User: What surface does this antibody Fv cover on its target, a bacterial acetyltransferase?

Target sequence: MISYKLGLEYINWSELFNLYEKVGLLRRFIENREFDKIQSAFQKSCKVVTAWDGEKLVGSCRMLSDSICYGAVFNVGVLPEYQKKSVGKGMMNLLLKGEENITIHLTSTFGNEDFYKKLGFKKHKTAYSKYPFESKYVED

Starting design: VH: EVQLQQSGAELVRAGSSVKMSCKASGYTFTGYAMNWVKQRPGQGLEWIGYIIPSYGTTKYNEKFKGKTTLTVDKSSSTAYMQLRSLTSEDSAVYFCAREILVDDTFMMDYWGQGTTLTVSS VL: DIQMTQTTSSLSASLGDRVTISCRASQDISNYLNWYQQKPDGTVSLLIYYASKLHSGVPSRFSGSGSGTDYSLTISNLEQEDIATYFCQQNYNGPLTFGGGTKLEIK

Co-folded model of the target and the binder:
Amino acid sequence: MISYKLGLEYINWSELFNLYEKVGLLRRFIENREFDKIQSAFQKSCKVVTAWDGEKLVGSCRMLSDSICYGAVFNVGVLPEYQKKSVGKGMMNLLLKGEENITIHLTSTFGNEDFYKKLGFKKHKTAYSKYPFESKYVED
Amino acid sequence: EVQLQQSGAELVRAGSSVKMSCKASGYTFTGYAMNWVKQRPGQGLEWIGYIIPSYGTTKYNEKFKGKTTLTVDKSSSTAYMQLRSLTSEDSAVYFCAREILVDDTFMMDYWGQGTTLTVSS
Amino acid sequence: DIQMTQTTSSLSASLGDRVTISCRASQDISNYLNWYQQKPDGTVSLLIYYASKLHSGVPSRFSGSGSGTDYSLTISNLEQEDIATYFCQQNYNGPLTFGGGTKLEIK
């Protein structure tokens, strides 16, 4: 049985870093051993949701928001052995709870677009991103 | 063991305000949303709203907007509900209930014992 | 708002009976329906979630069924401790709403 929790109070940071390493998110920070920056990013997030199998951390995600107009979802990660077991859906359901009156943006990794469509997200017709490095997620 | 201990019965005058409490124990208070539910005899159960303690996010049933204010004190693991401009229609038992998520559905798995509010003229 | 209707407000049955309590939604709620038990002392407990899934610790004599707009709670082999009022509740859309309750009494 997977449980879902709000906030940072339960987080073992080493376990969180290991989760993102296995999922392949926050790769630049993990490869450069900038774990303090990852922790700071989570601490500055307006909402964090984690997923647990007993005491094992199996998923994590976060939202930045002004809580008035806009929010953005980042770092939706589920351990590979827990994928396709609705863990990501559970995390997003809790993350989005109470946010019905703001506009929420996110970008999907390749191959995960349907997951977000089923949660009610629609493809944005005019989205633009500026990366501080070359990225496969944008076009010239 | 999860417990939600609500404050004692209240007898108040019409037109005044009341603030009742729900103290949580046996789990980490900030990890779960807290719901409030009204029960009048013959009216069944009415959902008032919820608060997410870690972030202060609230959502209210439109019927109770302007009537109610939900707050928390994270340091004491206590949720509060304030009712204002009281009338006889506010006489009821009020429950707090913890919300959990299993699969893709939310449910209220633990309920407080209820606080009885009686509004007199 | 989605209206939840329990047309039977009171029901009497004997110990050992099989009892079915009905709940109807004003629109399709796709099994987003929970059942709660309120004992005579006022204590409220979760029984069933997602129409048919048994909450942890709830006796297996309780079961839920239904789909669309029509849902049922069934108690097989009725016991004295099952004297209570039973409420359905939808969490599909809009504000959470409850049925009016069905009070179960033992003959």

Expert: It covers the strand from Tyr4 to Leu6, the following loop with Glu9 and Tyr10, and a strand from Cys46 to Val48. It also spans a helix bearing Lys89, Asn93 and Leu94, and a loop with Lys97 and Glu100. Numbering is sequential along each chain, without an antibody scheme. The structures, and every verdict on whether binding rises, falls or holds, are computed rather than measured.

User: What does heavy-chain F106I, in CDR-H3, do?

Expert: The mutant is a poorer predicted binder. Phe106 lies against target Asn93, Leu94 and Lys97, whereas the isoleucine version cannot be placed reliably. A shorter, branched side chain probably covers that patch less well than a flat ring.

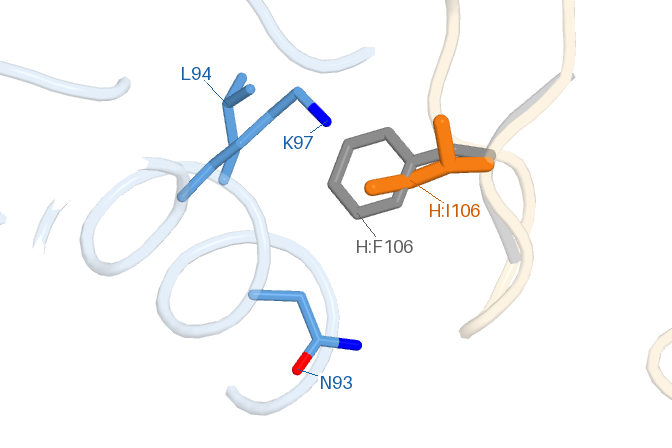
Heavy-chain F106I overlaid on the earlier pose by target Asn93, Leu94 and Lys97, with the old side chain gray, the new one orange and target residues blue. In every panel, a dashed line is a polar contact in that particular model; the text counts only contacts that most of the models share.

User: And heavy-chain D104N, in the same loop?

Expert: Predicted affinity is about the same. Asp104 rests on target Lys89 and forms a salt bridge with it; neutral asparagine instead hydrogen-bonds to the backbone of target Ser86 and Gly90. These bonds seem to offset the lost charge pair. The starting design remains the current lead.

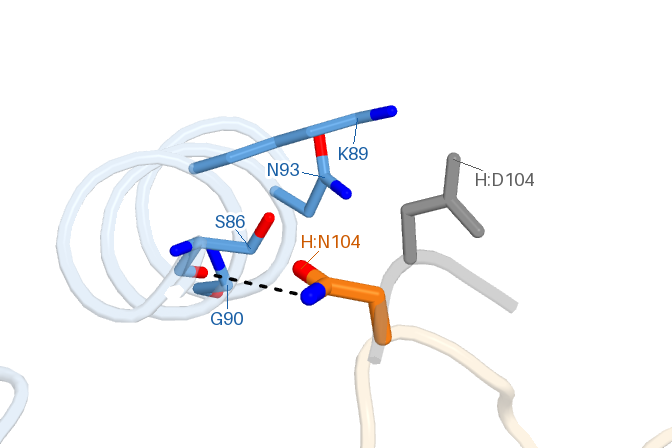
Heavy-chain D104N with target Ser86, Lys89, Gly90 and Asn93.

User: What about heavy-chain D104T together with F106T?

Expert: This mutant is expected to be a weaker binder. It gives up both the charge facing target Lys89 and the ring over Asn93, Leu94 and Lys97, and no dependable pose emerges. The pair alone cannot show which loss matters more.

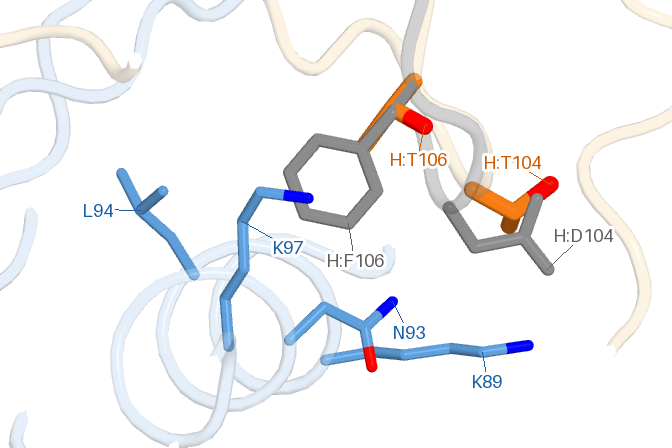
Heavy-chain D104T and F106T overlaid on the earlier pose, with target Lys89, Asn93, Leu94 and Lys97.

User: How does heavy-chain Y32I fare in CDR-H1?

Expert: Predicted affinity is lower. Tyr32 only grazes target Tyr4 and Lys5, and the mutant's placement is uncertain, so contacts explain little. The ring may help shape its own loop.

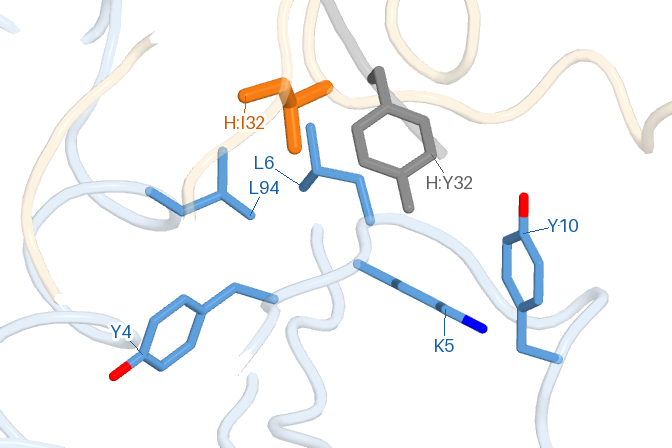
Heavy-chain Y32I with target Tyr4, Lys5, Leu6, Tyr10 and Leu94.

User: What happens with heavy-chain L101N, in CDR-H3?

Expert: It gives a poorer predicted binder. Leu101 nestles against target Tyr4 and Gly90, while asparagine leaves the pose unresolved. Its amide may fit badly there, lacking hydrogen-bond partners.

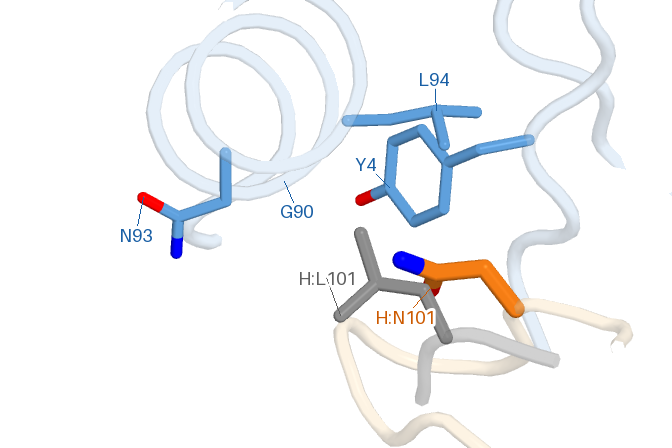
Heavy-chain L101N with target Tyr4, Gly90, Asn93 and Leu94.

User: And heavy-chain D104T by itself?

Expert: Expect a weaker binder. Threonine cannot reproduce the salt bridge to target Lys89, and the model finds no convincing arrangement. Since asparagine is tolerated, charge alone is an unlikely explanation; threonine may also lack the reach for asparagine's bonds to the target backbone.

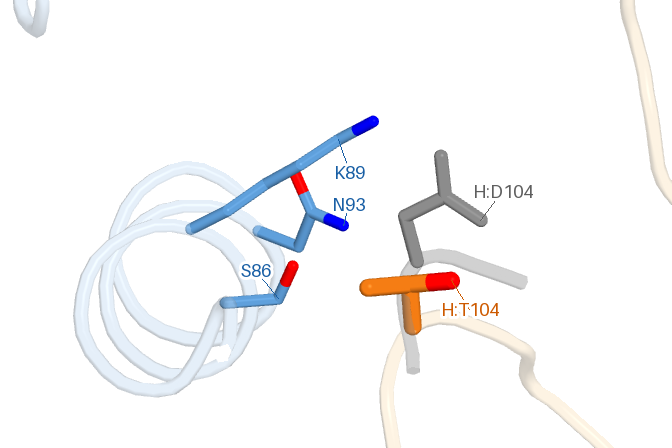
Heavy-chain D104T with target Ser86, Lys89 and Asn93.

User: What does heavy-chain F106L give?

Expert: Predicted affinity is lower. The ring's contacts with target Asn93, Leu94 and Lys97 have no trustworthy counterpart in the mutant. Leucine and isoleucine are both hydrophobic, so this patch appears to need aromatic size or shape as well.

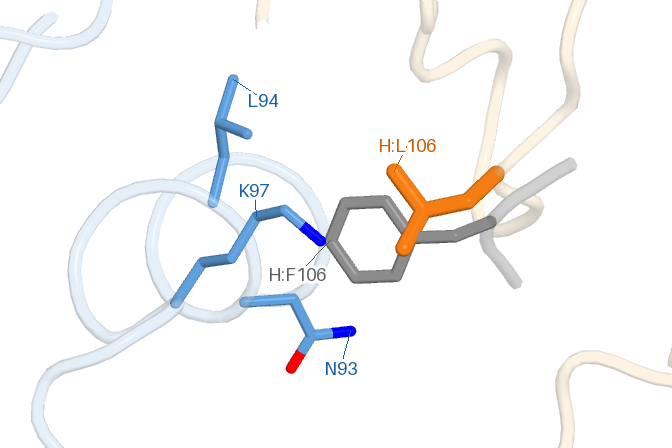
Heavy-chain F106L with target Asn93, Leu94 and Lys97.

User: What about heavy-chain T28Q in CDR-H1, with V102T in CDR-H3?

Expert: This is a much better predicted binder, and it becomes the current lead with both replacements. Thr28 touches target Tyr10; the longer glutamine keeps that contact while also lying along target Lys5 and hydrogen-bonding to it. Position 102 makes no lasting target contact with either side chain.

Elsewhere, heavy-chain Ser54 gains a hydrogen bond to the target's Leu6 backbone. Heavy-chain Tyr50 and Thr57 let go of target Gly98, and Tyr55 leaves Leu6. Glutamine is a plausible contributor, but this mutant cannot separate the replacements.

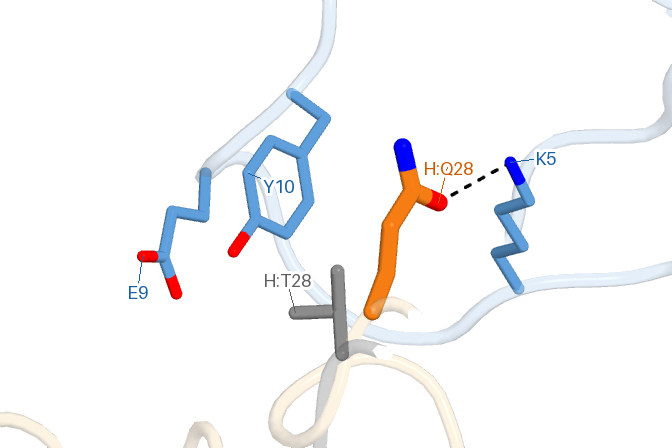
Heavy-chain T28Q with target Lys5, Glu9 and Tyr10.

User: What if heavy-chain Q28T restores the threonine, leaving Thr102?

Expert: Predicted affinity is far lower than the current lead's. Without the glutamine that spans target Lys5 and Tyr10, the pose becomes unreliable. Thr102 therefore cannot sustain the gain alone, and Gln28 matters in this background, probably through its reach and its amide.

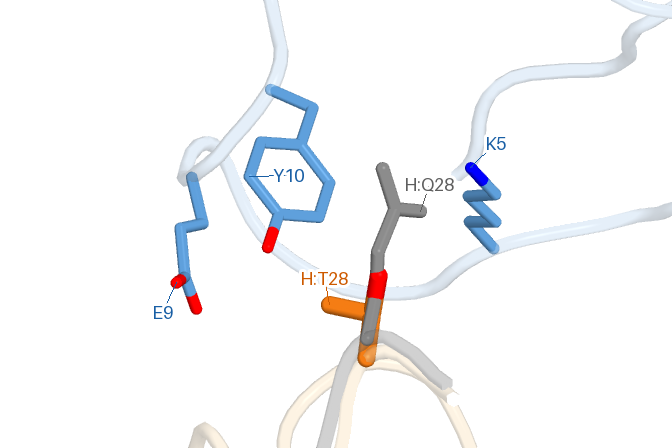
Heavy-chain Q28T with target Lys5, Glu9 and Tyr10.

User: And heavy-chain S54D, in CDR-H2?

Expert: The mutant is expected to be a much weaker binder. Ser54 hydrogen-bonds to the backbone of target Leu6, while aspartate yields no credible placement. A carboxylate cannot donate a hydrogen bond as a hydroxyl can, and nearby target Glu9 may repel it.

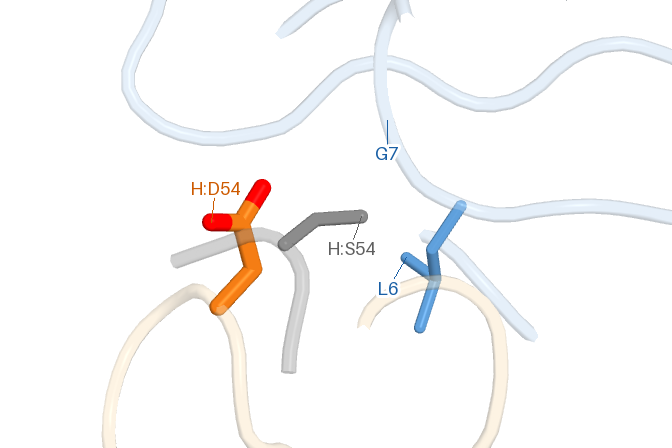
Heavy-chain S54D with target Leu6 and Gly7.

User: How do heavy-chain Y55V and L101I do together?

Expert: They make a far poorer predicted binder. Tyr55, in CDR-H2, lies against target Gly7, Cys46 and Lys47 and hydrogen-bonds to the Val48 backbone; Leu101 meets target Tyr4 and Gly90. The mutant's position is unsettled. Valine lacks tyrosine's reach and hydroxyl, but isoleucine also changes shape at position 101, so neither can be blamed alone.

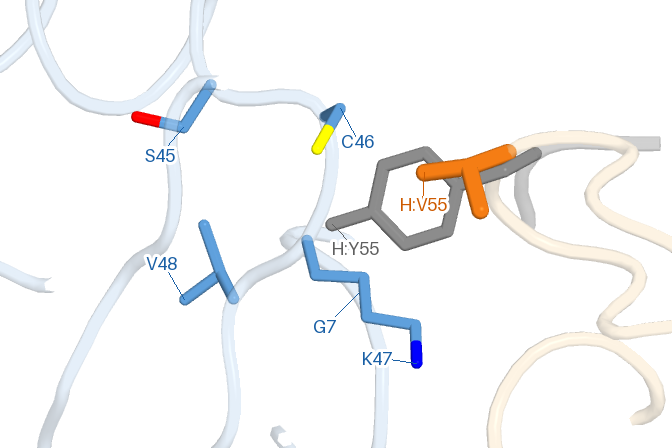
Heavy-chain Y55V with target Gly7, Ser45, Cys46, Lys47 and Val48.

User: What does heavy-chain Y50F, also in CDR-H2, do?

Expert: Predicted affinity is lower. Either ring sits against target Lys97, so the differences lie elsewhere. Heavy-chain Gln28 stops packing against target Lys5, and Ser54 loses its bond to Leu6, while heavy-chain Tyr55 gains contact with Leu6 and a bond to the Gly7 backbone. The hydroxyl may help position the antibody indirectly.

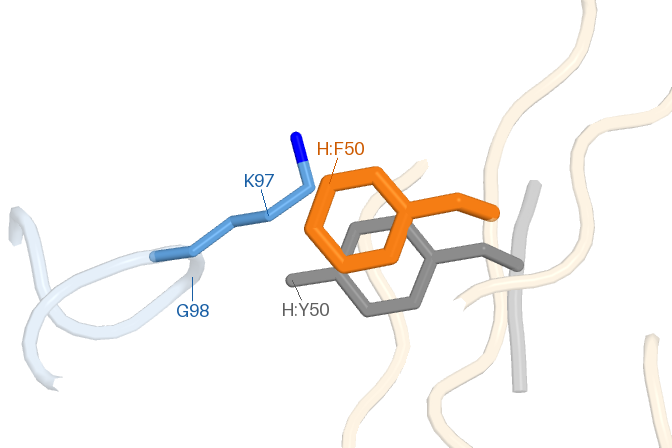
Heavy-chain Y50F with target Lys97 and Gly98.

User: And heavy-chain F106N?

Expert: A much weaker binder is expected. In the current lead, Phe106 covers target Leu94 and Lys97; with asparagine, no pose is well supported. A small polar amide presumably substitutes poorly for a ring against leucine and lysine's hydrocarbon stem.

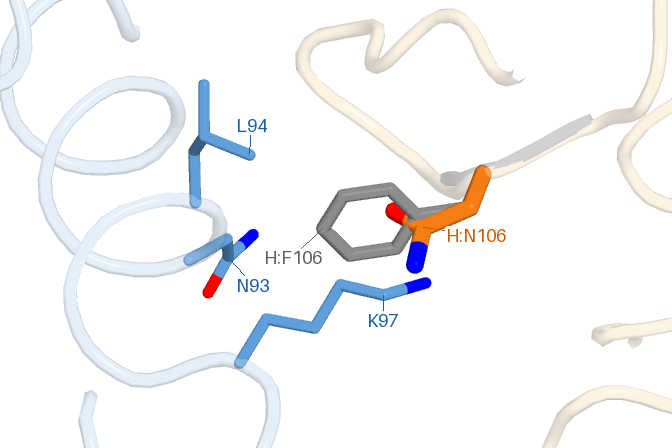
Heavy-chain F106N overlaid on the earlier pose, with target Asn93, Leu94 and Lys97.

User: What comes of heavy-chain Q28W?

Expert: It is a poorer predicted binder. Tryptophan still contacts target Lys5 and Tyr10 and even reaches target Trp52, but the hydrogen bond to Lys5 disappears. Extra surface apparently does not repay the loss of glutamine's amide.

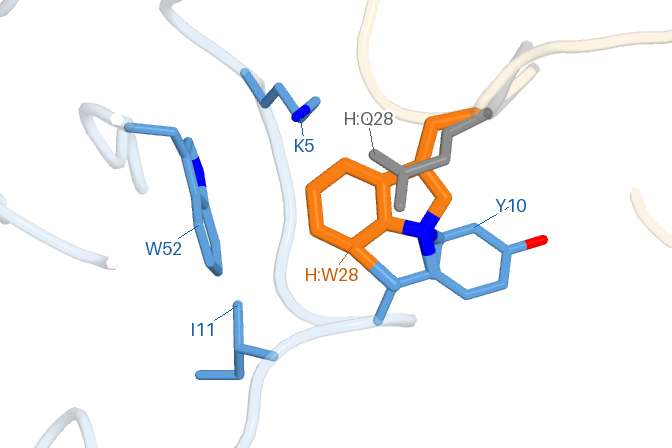
Heavy-chain Q28W with target Lys5, Tyr10, Ile11 and Trp52.

User: How about heavy-chain T30A, in CDR-H1?

Expert: Predicted affinity is higher, and this mutant becomes the current lead. Thr30 touches and hydrogen-bonds to target Glu9. Alanine gives up that bond but fits against both Glu9 and Tyr10, and its backbone hydrogen-bonds to Tyr10. The smaller side chain may let the loop settle closer.

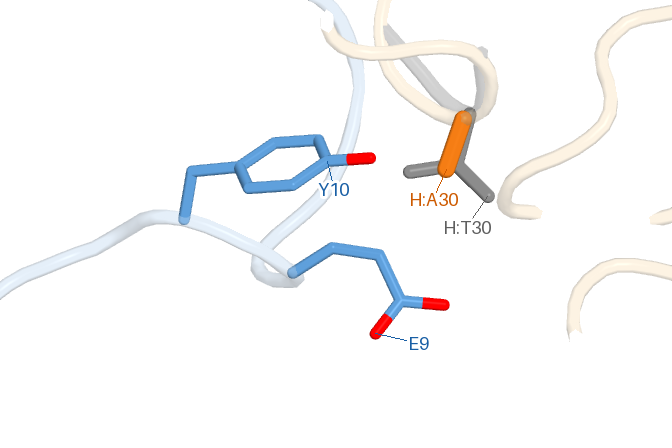
Heavy-chain T30A with target Glu9 and Tyr10.

User: And heavy-chain L101S?

Expert: This one is expected to be a stronger binder, so it takes over as the current lead. Leucine's packing against target Tyr4 and Gly90 gives way to serine's faint contact with Tyr4 and Leu94. Meanwhile, heavy-chain Asp103 comes to rest on target Ser86, hydrogen-bonds to it, and uses its backbone to bond with Asn93. Heavy-chain Asp104 stops packing against Lys89 but keeps the salt bridge.

Serine's small size may let CDR-H3 resettle. Polarity alone is an unlikely reason, since the larger asparagine lowers predicted affinity, albeit in the starting design.

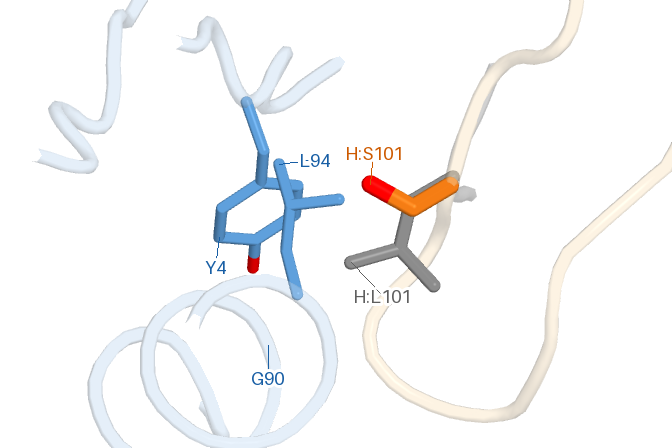
Heavy-chain L101S with target Tyr4, Gly90 and Leu94.

User: What does light-chain Y92K, in CDR-L3, do?

Expert: Predicted affinity is essentially unchanged. Neither tyrosine nor lysine makes a persistent target contact here, which fits that result. The current lead keeps Tyr92.

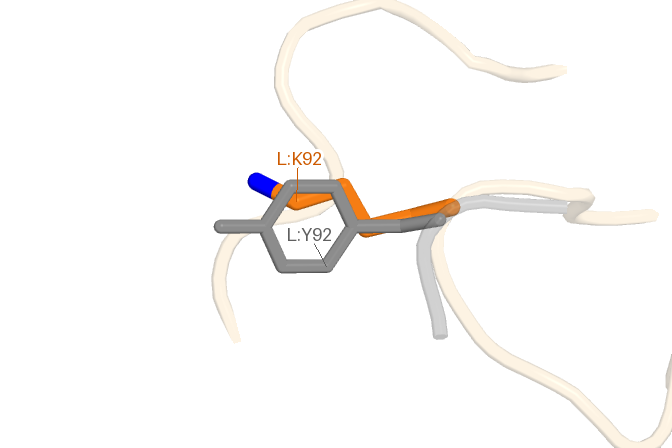
Light-chain Y92K, with no target residue near enough to be drawn.

User: Which design is best overall?

Expert: The one carrying heavy-chain T28Q, T30A, L101S and V102T. It is a far better predicted binder than the start, with a confidently modelled interface.

Final design: VH: EVQLQQSGAELVRAGSSVKMSCKASGYQFAGYAMNWVKQRPGQGLEWIGYIIPSYGTTKYNEKFKGKTTLTVDKSSSTAYMQLRSLTSEDSAVYFCAREISTDDTFMMDYWGQGTTLTVSS VL: DIQMTQTTSSLSASLGDRVTISCRASQDISNYLNWYQQKPDGTVSLLIYYASKLHSGVPSRFSGSGSGTDYSLTISNLEQEDIATYFCQQNYNGPLTFGGGTKLEIK

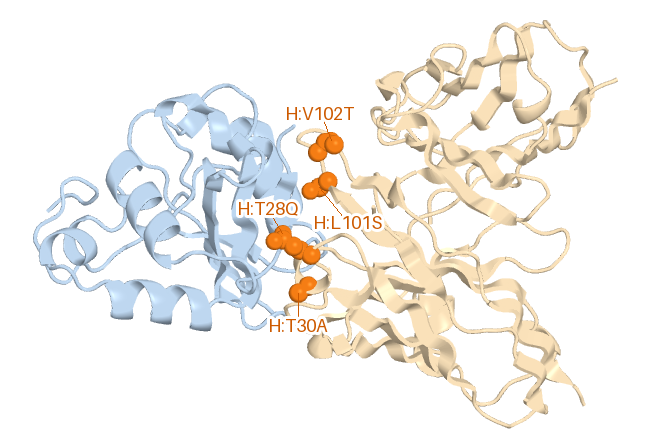
The whole final complex, with the target pale blue, the binder pale orange and side chains that differ from the start as orange spheres.

User: So what does this target want from a binder?

Expert: The predictions favor an interface carried by the heavy chain. Against target Lys5 and Tyr10, heavy-chain position 28 does best with glutamine's long, hydrogen-bonding side chain. Small Ala30 suits the target's Glu9 and Tyr10, while heavy-chain Gly31 pairs backbone to backbone with target Leu6. In CDR-H2, they favor Ser54's hydroxyl beside target Leu6 and Glu9, and Tyr50 against target Lys97. Heavy-chain Tyr55 reaches the target's Val48 backbone, though it is never replaced alone.

Along the target helix, they favor aromatic heavy-chain Phe106, small Ser101 with Asp103 meeting target Ser86, and aspartate or asparagine at 104. Salt bridges complete the modelled interface: heavy-chain Asp104 with target Lys89, Glu99 with Lys97, Lys59 with Glu100, and framework Lys74 with Glu9.

The heavy-chain choices they disfavor are smaller, nonaromatic residues at 106, threonine or tryptophan at 28, isoleucine at 32, phenylalanine at 50, aspartate at 54, asparagine at 101 and threonine at 104.